# Substitutions in a minibinder against Skermanella DnaJ

The surface this binder covers is a helix face carrying arginines, a glutamine and a phenylalanine, bordered by loops with hydrophobic side chains and accessible backbone. It belongs to the molecular chaperone DnaJ from Skermanella. Every structure and binding outcome here comes from prediction, not measurement.

Target sequence: MNQRKSGGPRGGSGKGANGGGPGMVMGDMVSCWLCSNPVSTRALFCHTCGTIQPPRVLDPFTRLGLPIRFDLDPAAVERQFAGFQRTLSPERFESKGPREKSNARAQLDAFRHAHDTLRDPIRRARHLLDIAHGAAARRAPLADPELDALEAELAAAGDTVELDRLANHATREMERCIHDLSAAFRANDFDTATRVVHRLERLEALAGAARERRPGLRGDAS

Starting binder, 64 residues: MKEYKKEIRKFLKENIPNMTFSELAEIVEDRLDELKESGELTEDEVLELFDYFYIRQWSIPDSQ

Folding the sequences together gives this model.
Amino acid sequence: MNQRKSGGPRGGSGKGANGGGPGMVMGDMVSCWLCSNPVSTRALFCHTCGTIQPPRVLDPFTRLGLPIRFDLDPAAVERQFAGFQRTLSPERFESKGPREKSNARAQLDAFRHAHDTLRDPIRRARHLLDIAHGAAARRAPLADPELDALEAELAAAGDTVELDRLANHATREMERCIHDLSAAFRANDFDTATRVVHRLERLEALAGAARERRPGLRGDAS
Amino acid sequence: MKEYKKEIRKFLKENIPNMTFSELAEIVEDRLDELKESGELTEDEVLELFDYFYIRQWSIPDSQ
Repeated sequence: MNQRKSGGPRGGSGKGANGGGPGMVMGDMVSCWLCSNPVSTRALFCHTCGTIQPPRVLDPFTRLGLPIRFDLDPAAVERQFAGFQRTLSPERFESKGPREKSNARAQLDAFRHAHDTLRDPIRRARHLLDIAHGAAARRAPLADPELDALEAELAAAGDTVELDRLANHATREMERCIHDLSAAFRANDFDTATRVVHRLERLEALAGAARERRPGLRGDAS
Repeated sequence: MKEYKKEIRKFLKENIPNMTFSELAEIVEDRLDELKESGELTEDEVLELFDYFYIRQWSIPDSQ
């Protein structure tokens, strides 16, 4: 489920909070749902009464305890999710009341969504551009004759050999785009990052379309 | 076990300003694996301490 409702994220801290070092962010304080004592919006459990908290509005990097940057170690992303998934496993809440069980499930769902977001370079890049929103610039795609040609080749492809070649080419181009995104984010060049994300999205769609057409070309079985 | 849990709280308090939680998790995992290999901790105790580390992230600091 999208963690945003109609209220929007108020805790969408600006660049300063994100750049203030990973361990310096205290976050907003809220009241524990059970004992009303203060609890950090980042905390899973109230340290006063011990009860599990509902998920608050957090960006996926902060939720998983990862640095807010494009260049993430894939092993670290998986390790963080595995650790939280284990901590939030349903069997740990079997003896708890309905509100605790509901909160634990909602927390686990929020961690799954954060994990899905950060393991996908396109969604990761989009979230970073959302965080930088003041510089998230051009929405209009630029002309890309090379991609136009690839899309035309896909439309004209008549056999699985051509489809496989196009999908493999698109995949290699996606890898180059990921490298370019890394460089753009390191340079705080959000205009370039936005353009490369658009190109990357088109390449992913092209590779996906090639794979979807493959079964149809083997016959009318569809 | 109380002693190791106190070390985890101290480790979090001292290092959160300078390191991400994921970096701290690697260090804790390596340390707990060493204690398991040396025979100081059982596998179940390692799991308990690693879970405690994840539970205690971002807890309000205790002055005790």

Each trial modifies the running best, initially this binder, and is compared with it. Substitutions always refer to the binder.

## Trial 1: S22Y + W58F

S22, in helix 2, makes a backbone-to-backbone hydrogen bond with target G65 and touches L66 and Q80. Binder W58, in helix 3, rests against target R42 and A43. Predicted affinity falls, and no reliable pose emerges. Tyrosine may crowd the target loop, but either substitution could be responsible.

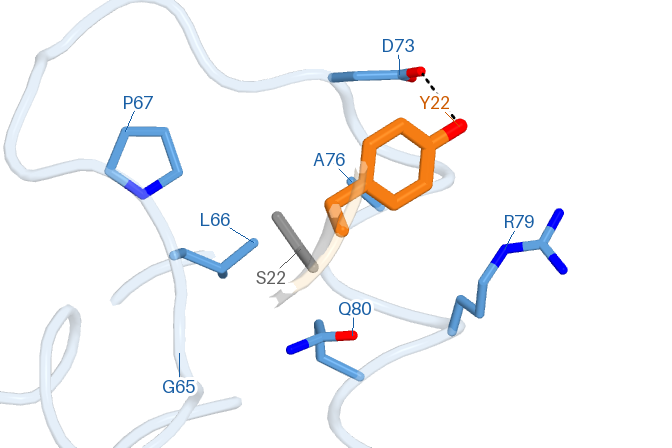
S22Y near target G65, L66 and Q80, with the old side chain gray, the new one orange and target residues blue. Here and below, any dashes link polar atoms that lie close in one sampled model; a bond that most other predictions lack is treated as absent in the text.

## Trial 2: A25I

A25, in helix 2, only grazes target Q80. Computed binding goes down sharply, leaving the binder's placement uncertain. A branched isoleucine probably needs more room than this spot offers.

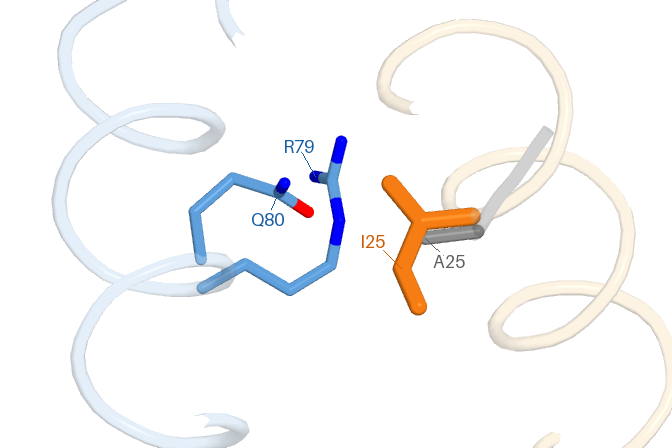
A25I beside target R79 and Q80.

## Trial 3: Y54L

Y54, in helix 3, hydrogen-bonds to target Q80 and lies over G83 and F84. The variant ranks far worse and has no dependable pose. Leucine lacks both the hydroxyl and the flat ring, which plausibly suits the shallow surface over a glycine.

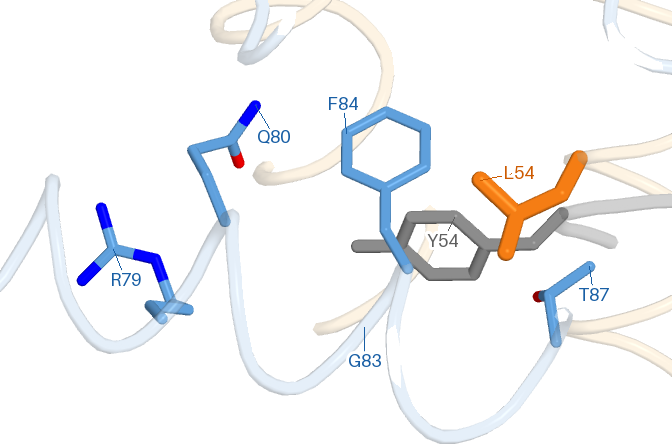
Y54L with target Q80, G83 and F84.

## Trial 4: F11W + L47D + Y54L + Q57Y

F11 (helix 1) and L47 (helix 3) make no lasting target contact. Y54 engages target Q80, G83 and F84, and binder Q57, a turn further along, also touches F84. Predicted affinity is about unchanged, and the starting design stays the running best.

The binder sits differently, with L54 against target F45 and T87 and the other new residues off the interface. This rearrangement may explain why leucine is tolerated here.

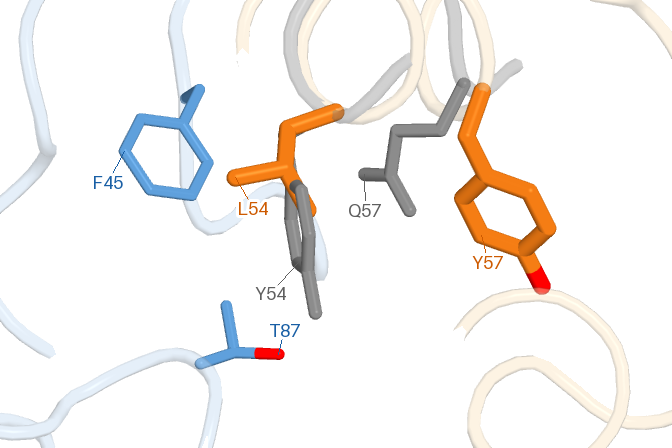
Y54L + Q57Y with target F45 and T87, the old binder overlaid on the new pose.

## Trial 5: I16L + L47F + I55K + I60K

Loop residue I16, like L47, has no regular target partner. I55, in helix 3, meets target F45 and T87, while I60, in the following loop, meets target M29 and H47. Predicted affinity decreases steeply, with no convincing pose. Lysine's charge may be costly at these packing sites, though no single substitution is isolated.

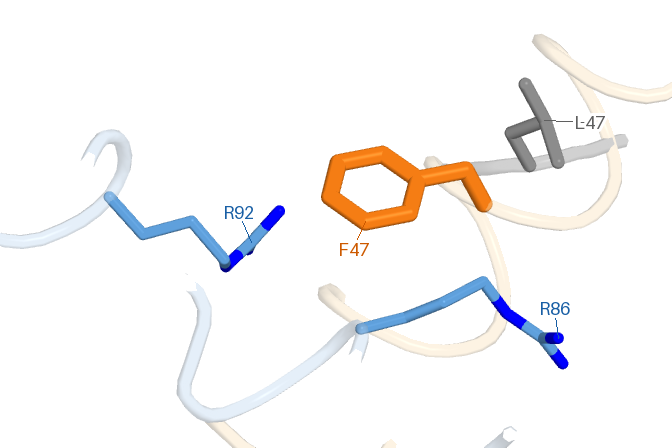
L47F near target R86 and R92.

## Trial 6: Y54H + I55A

These neighbours together cover target Q80, G83, F84, F45 and T87. Computed binding goes down. The pose is unresolved, but both replacements are smaller and presumably cover less of that patch.

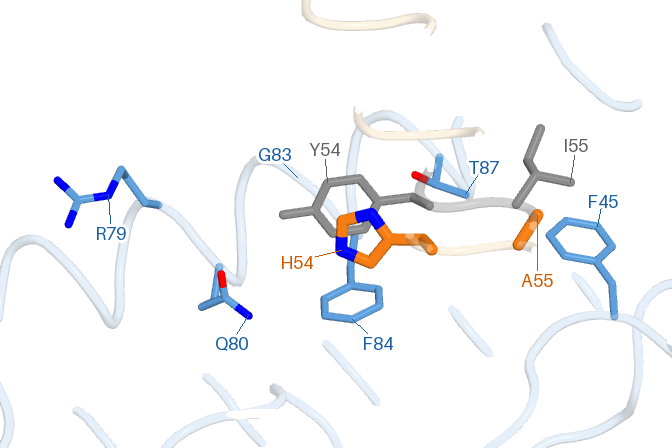
Y54H + I55A with target F45, Q80, F84 and T87.

## Trial 7: E26F + L47N + D51S + Y54I

E26, in helix 2, brushes target R79, and L47 has no steady partner. D51, in helix 3, forms salt bridges with target R86 and R92, while Y54 bonds to target Q80. The design ranks much worse and cannot be placed reliably. Removing both the carboxylate and the phenol is a likely cause.

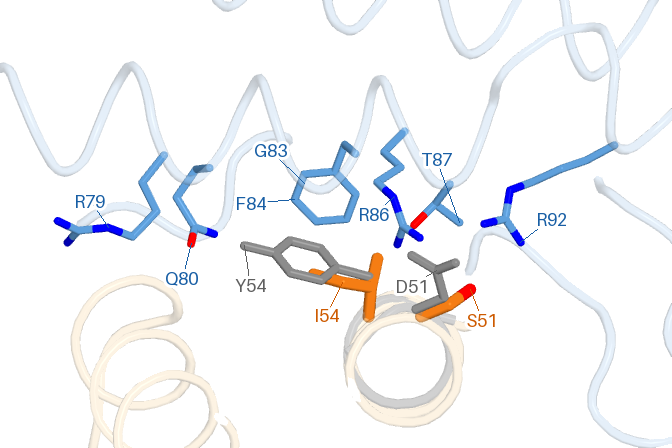
Y54I + D51S overlaid on the earlier pose, with target Q80, F84, R86 and R92.

## Trial 8: D51Q

Here only D51, the partner of target R86 and R92, changes. Predicted affinity falls a long way, and no clear pose remains. Glutamine is polar but neutral, which suggests that these arginines need a negative charge, although its extra length may also matter.

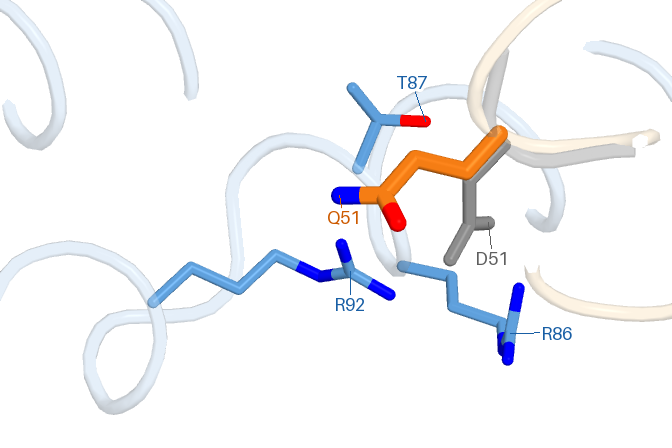
D51Q overlaid on the earlier pose, with target R86, T87 and R92.

## Trial 9: Y54F

This keeps the ring that covers target G83 and F84 and removes the hydroxyl, the likely partner of Q80. Computed binding goes down heavily, without a trustworthy pose. The ring alone seems insufficient, pointing to an important role for the hydrogen bond.

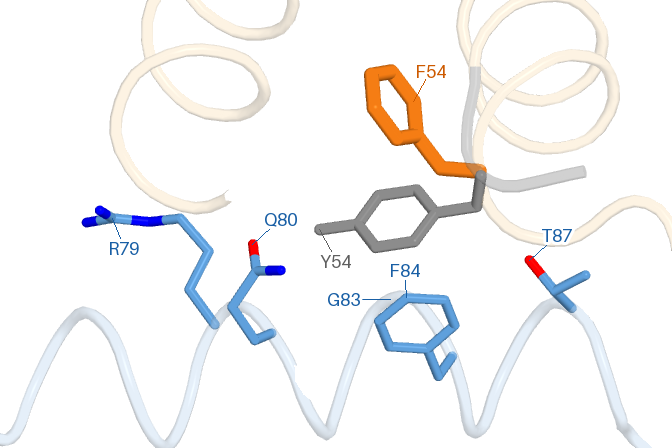
Y54F overlaid on the earlier pose, with target Q80, G83 and F84.

## Trial 10: S22K

S22 lies against target G65, L66 and Q80. With lysine, predicted affinity decreases greatly and the docking is uncertain. A backbone hydrogen bond demands close approach, which a long side chain may obstruct.

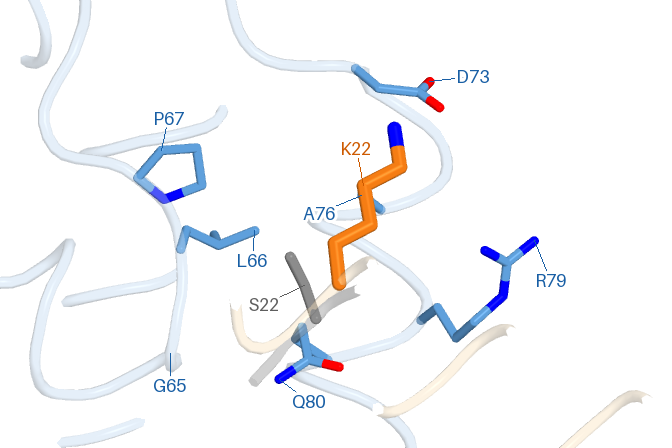
S22K overlaid on the earlier pose, with target G65, L66, R79 and Q80.

## Trial 11: I16L

I16 sits in the loop before helix 2, without persistent target contact. Predicted affinity rises, and I16L joins the running best.

Leucine also stays off the target, but binder W58 gains contact with target M24. A subtle loop adjustment is possible, though the local contacts do not explain the gain. The loss in trial 5 therefore probably involves its other substitutions.

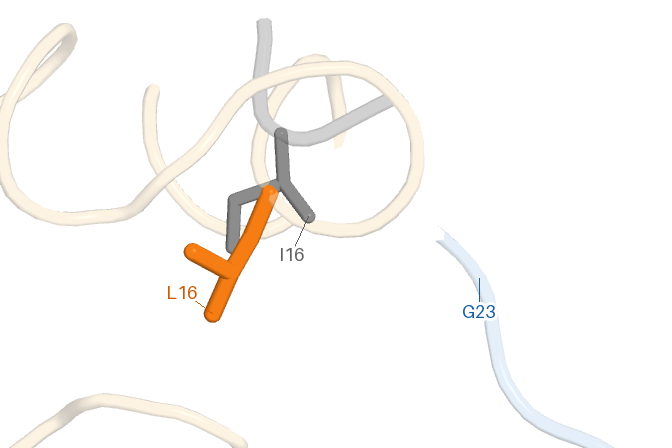
I16L with target G23.

## Trial 12: Q57Y

In the running best, Q57 touches target F84 and hydrogen-bonds to the backbone of R42. The variant ranks far worse, with no settled pose. Tyrosine may be too bulky in this arrangement, whereas the different pose of trial 4 leaves it off the interface.

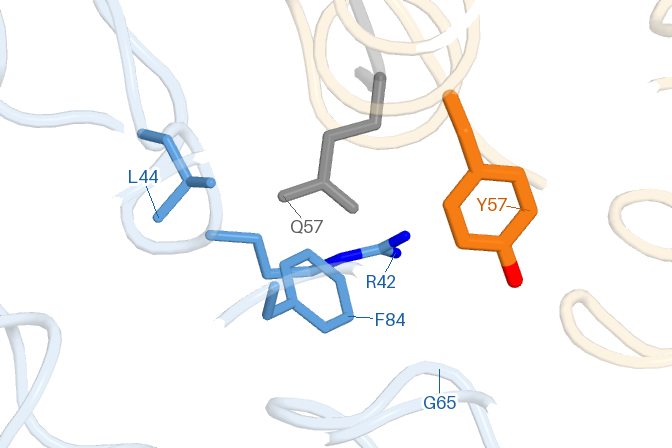
Q57Y with target R42, L44, G65 and F84.

## Trial 13: N18T + R56N + W58Y + I60V

N18 (loop) and R56 (helix 3) have no consistent target contacts. W58 touches target M24, R42 and A43, and I60 touches target M29, P38 and H47. Computed binding goes up, so all four substitutions carry forward.

Y58 retains target R42 and A43, and V60 retains target M29. T18 skims target P22, binder N56 stays clear, and binder E26 now leans on target R79. Smaller residues may fit this end of helix 3 more easily, but the credit belongs to the set.

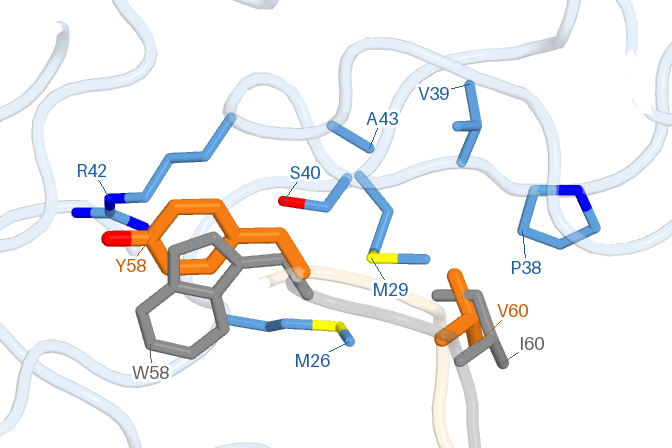
W58Y + I60V with target M29, P38, R42 and A43.

## Trial 14: F50M + Q57G

F50, in helix 3, makes no sustained target contact, while Q57 rests on target F84. Predicted affinity increases, and both enter the running best.

Neither new residue holds onto the target, so direct contacts do not explain this. Less bulk at 57 might ease the approach, consistent with trial 12, or M50 might alter the binder's internal packing.

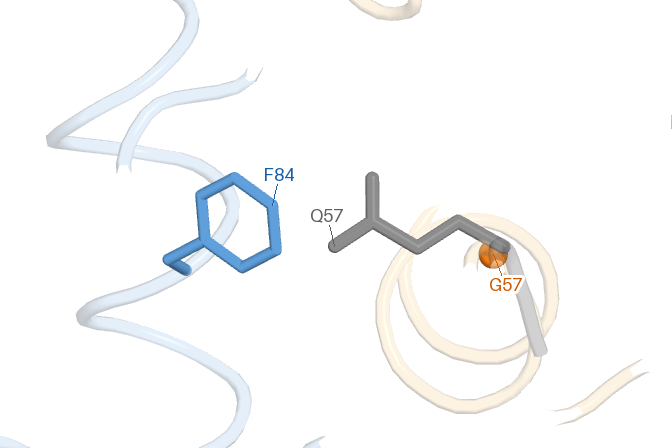
Q57G beside target F84.

## Trial 15: Y54L

In the updated binder, Y54 still bonds to target Q80 and covers G83 and F84. Predicted affinity falls sharply, with no credible pose. As in trial 3, the interface appears to depend on tyrosine's ring and hydroxyl.

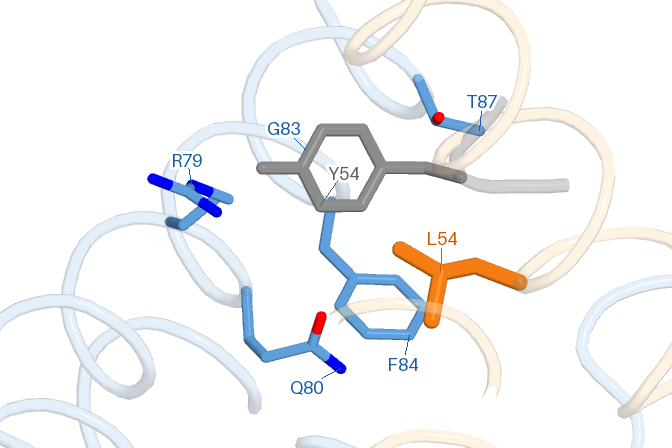
Y54L with target Q80, G83, F84 and T87.

## Trial 16: F21L + D51E + Y54P + Y58L

F21, in helix 2, nestles against target G65 and F84. D51 pairs with target R86 and R92, Y54 with target Q80, and Y58 with target R42 and A43. The design ranks much worse, and its placement is unclear. Proline removes the phenol and may distort helix 3, so this says little about the milder substitutions individually.

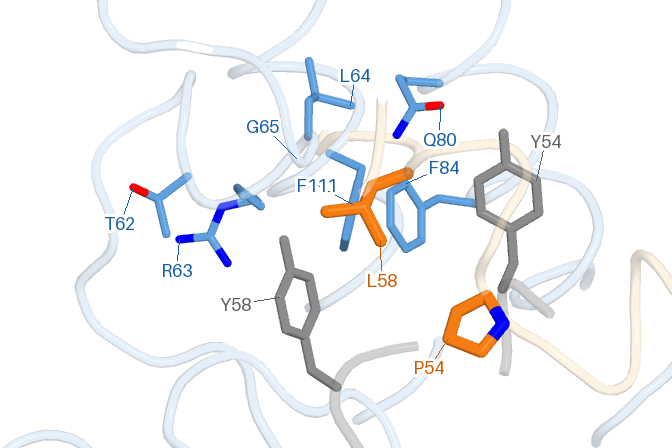
Y58L + Y54P overlaid on the earlier pose, with target G65, Q80 and F84.

## Trial 17: S22E + E26W

S22 now bonds to the backbone of target G65 through both its backbone and its hydroxyl, and touches Q80. Binder E26 has only marginal contact with target R79. Computed binding goes down steeply.

E22 keeps the backbone-to-backbone bond and meets target L66, A76 and Q80, while W26 lies against target R79. However, the hydroxyl bond is gone and binder Y58 loses target A43. The larger residues may shift the binder, offsetting their added contact.

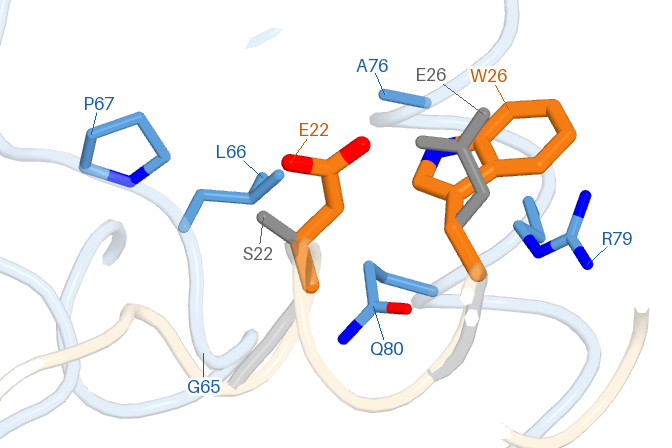
S22E + E26W with target G65, A76, R79 and Q80, the old binder overlaid on the new pose.

## The final design: I16L + N18T + F50M + R56N + Q57G + W58Y + I60V

The overall best comes from trial 14. It ranks far better than the start, and its interface is predicted with confidence.

Final sequence: MKEYKKEIRKFLKENLPTMTFSELAEIVEDRLDELKESGELTEDEVLELMDYFYINGYSVPDSQ

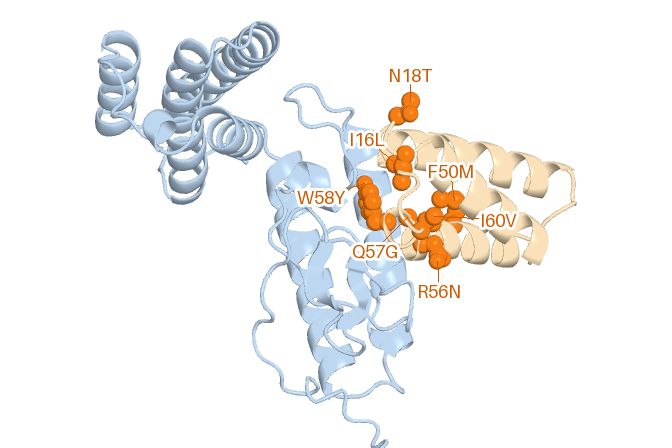
The final complex, with the target pale blue, the binder pale orange and side chains that differ from the start as orange spheres.

## What this target wants

On binder helix 3, the predictions favor aspartate at 51 for target R86 and R92, and tyrosine at 54 for target Q80, G83 and F84. Single substitutions support both. Evidence is less direct for hydrophobic I55 against target F45 and T87, and for aromatic Y58 against target R42 and A43. In the final model, binder L47 also touches target R86, and binder S59 bonds to the backbone of target F45.

On helix 2, they favor small residues, with serine at 22 against target G65 and alanine at 25. Binder T20, F21 and E29 meet target P67, F84 and R79 respectively, although none is tested alone.

The predictions argue against neutralizing 51, replacing Y54 even with phenylalanine, or adding bulk at 22, 25 or 57 in this pose. Lysines at 55 and 60 are also suspect. The modelled gains come from keeping the central contacts and adjusting the loops and surrounding helix 3 positions.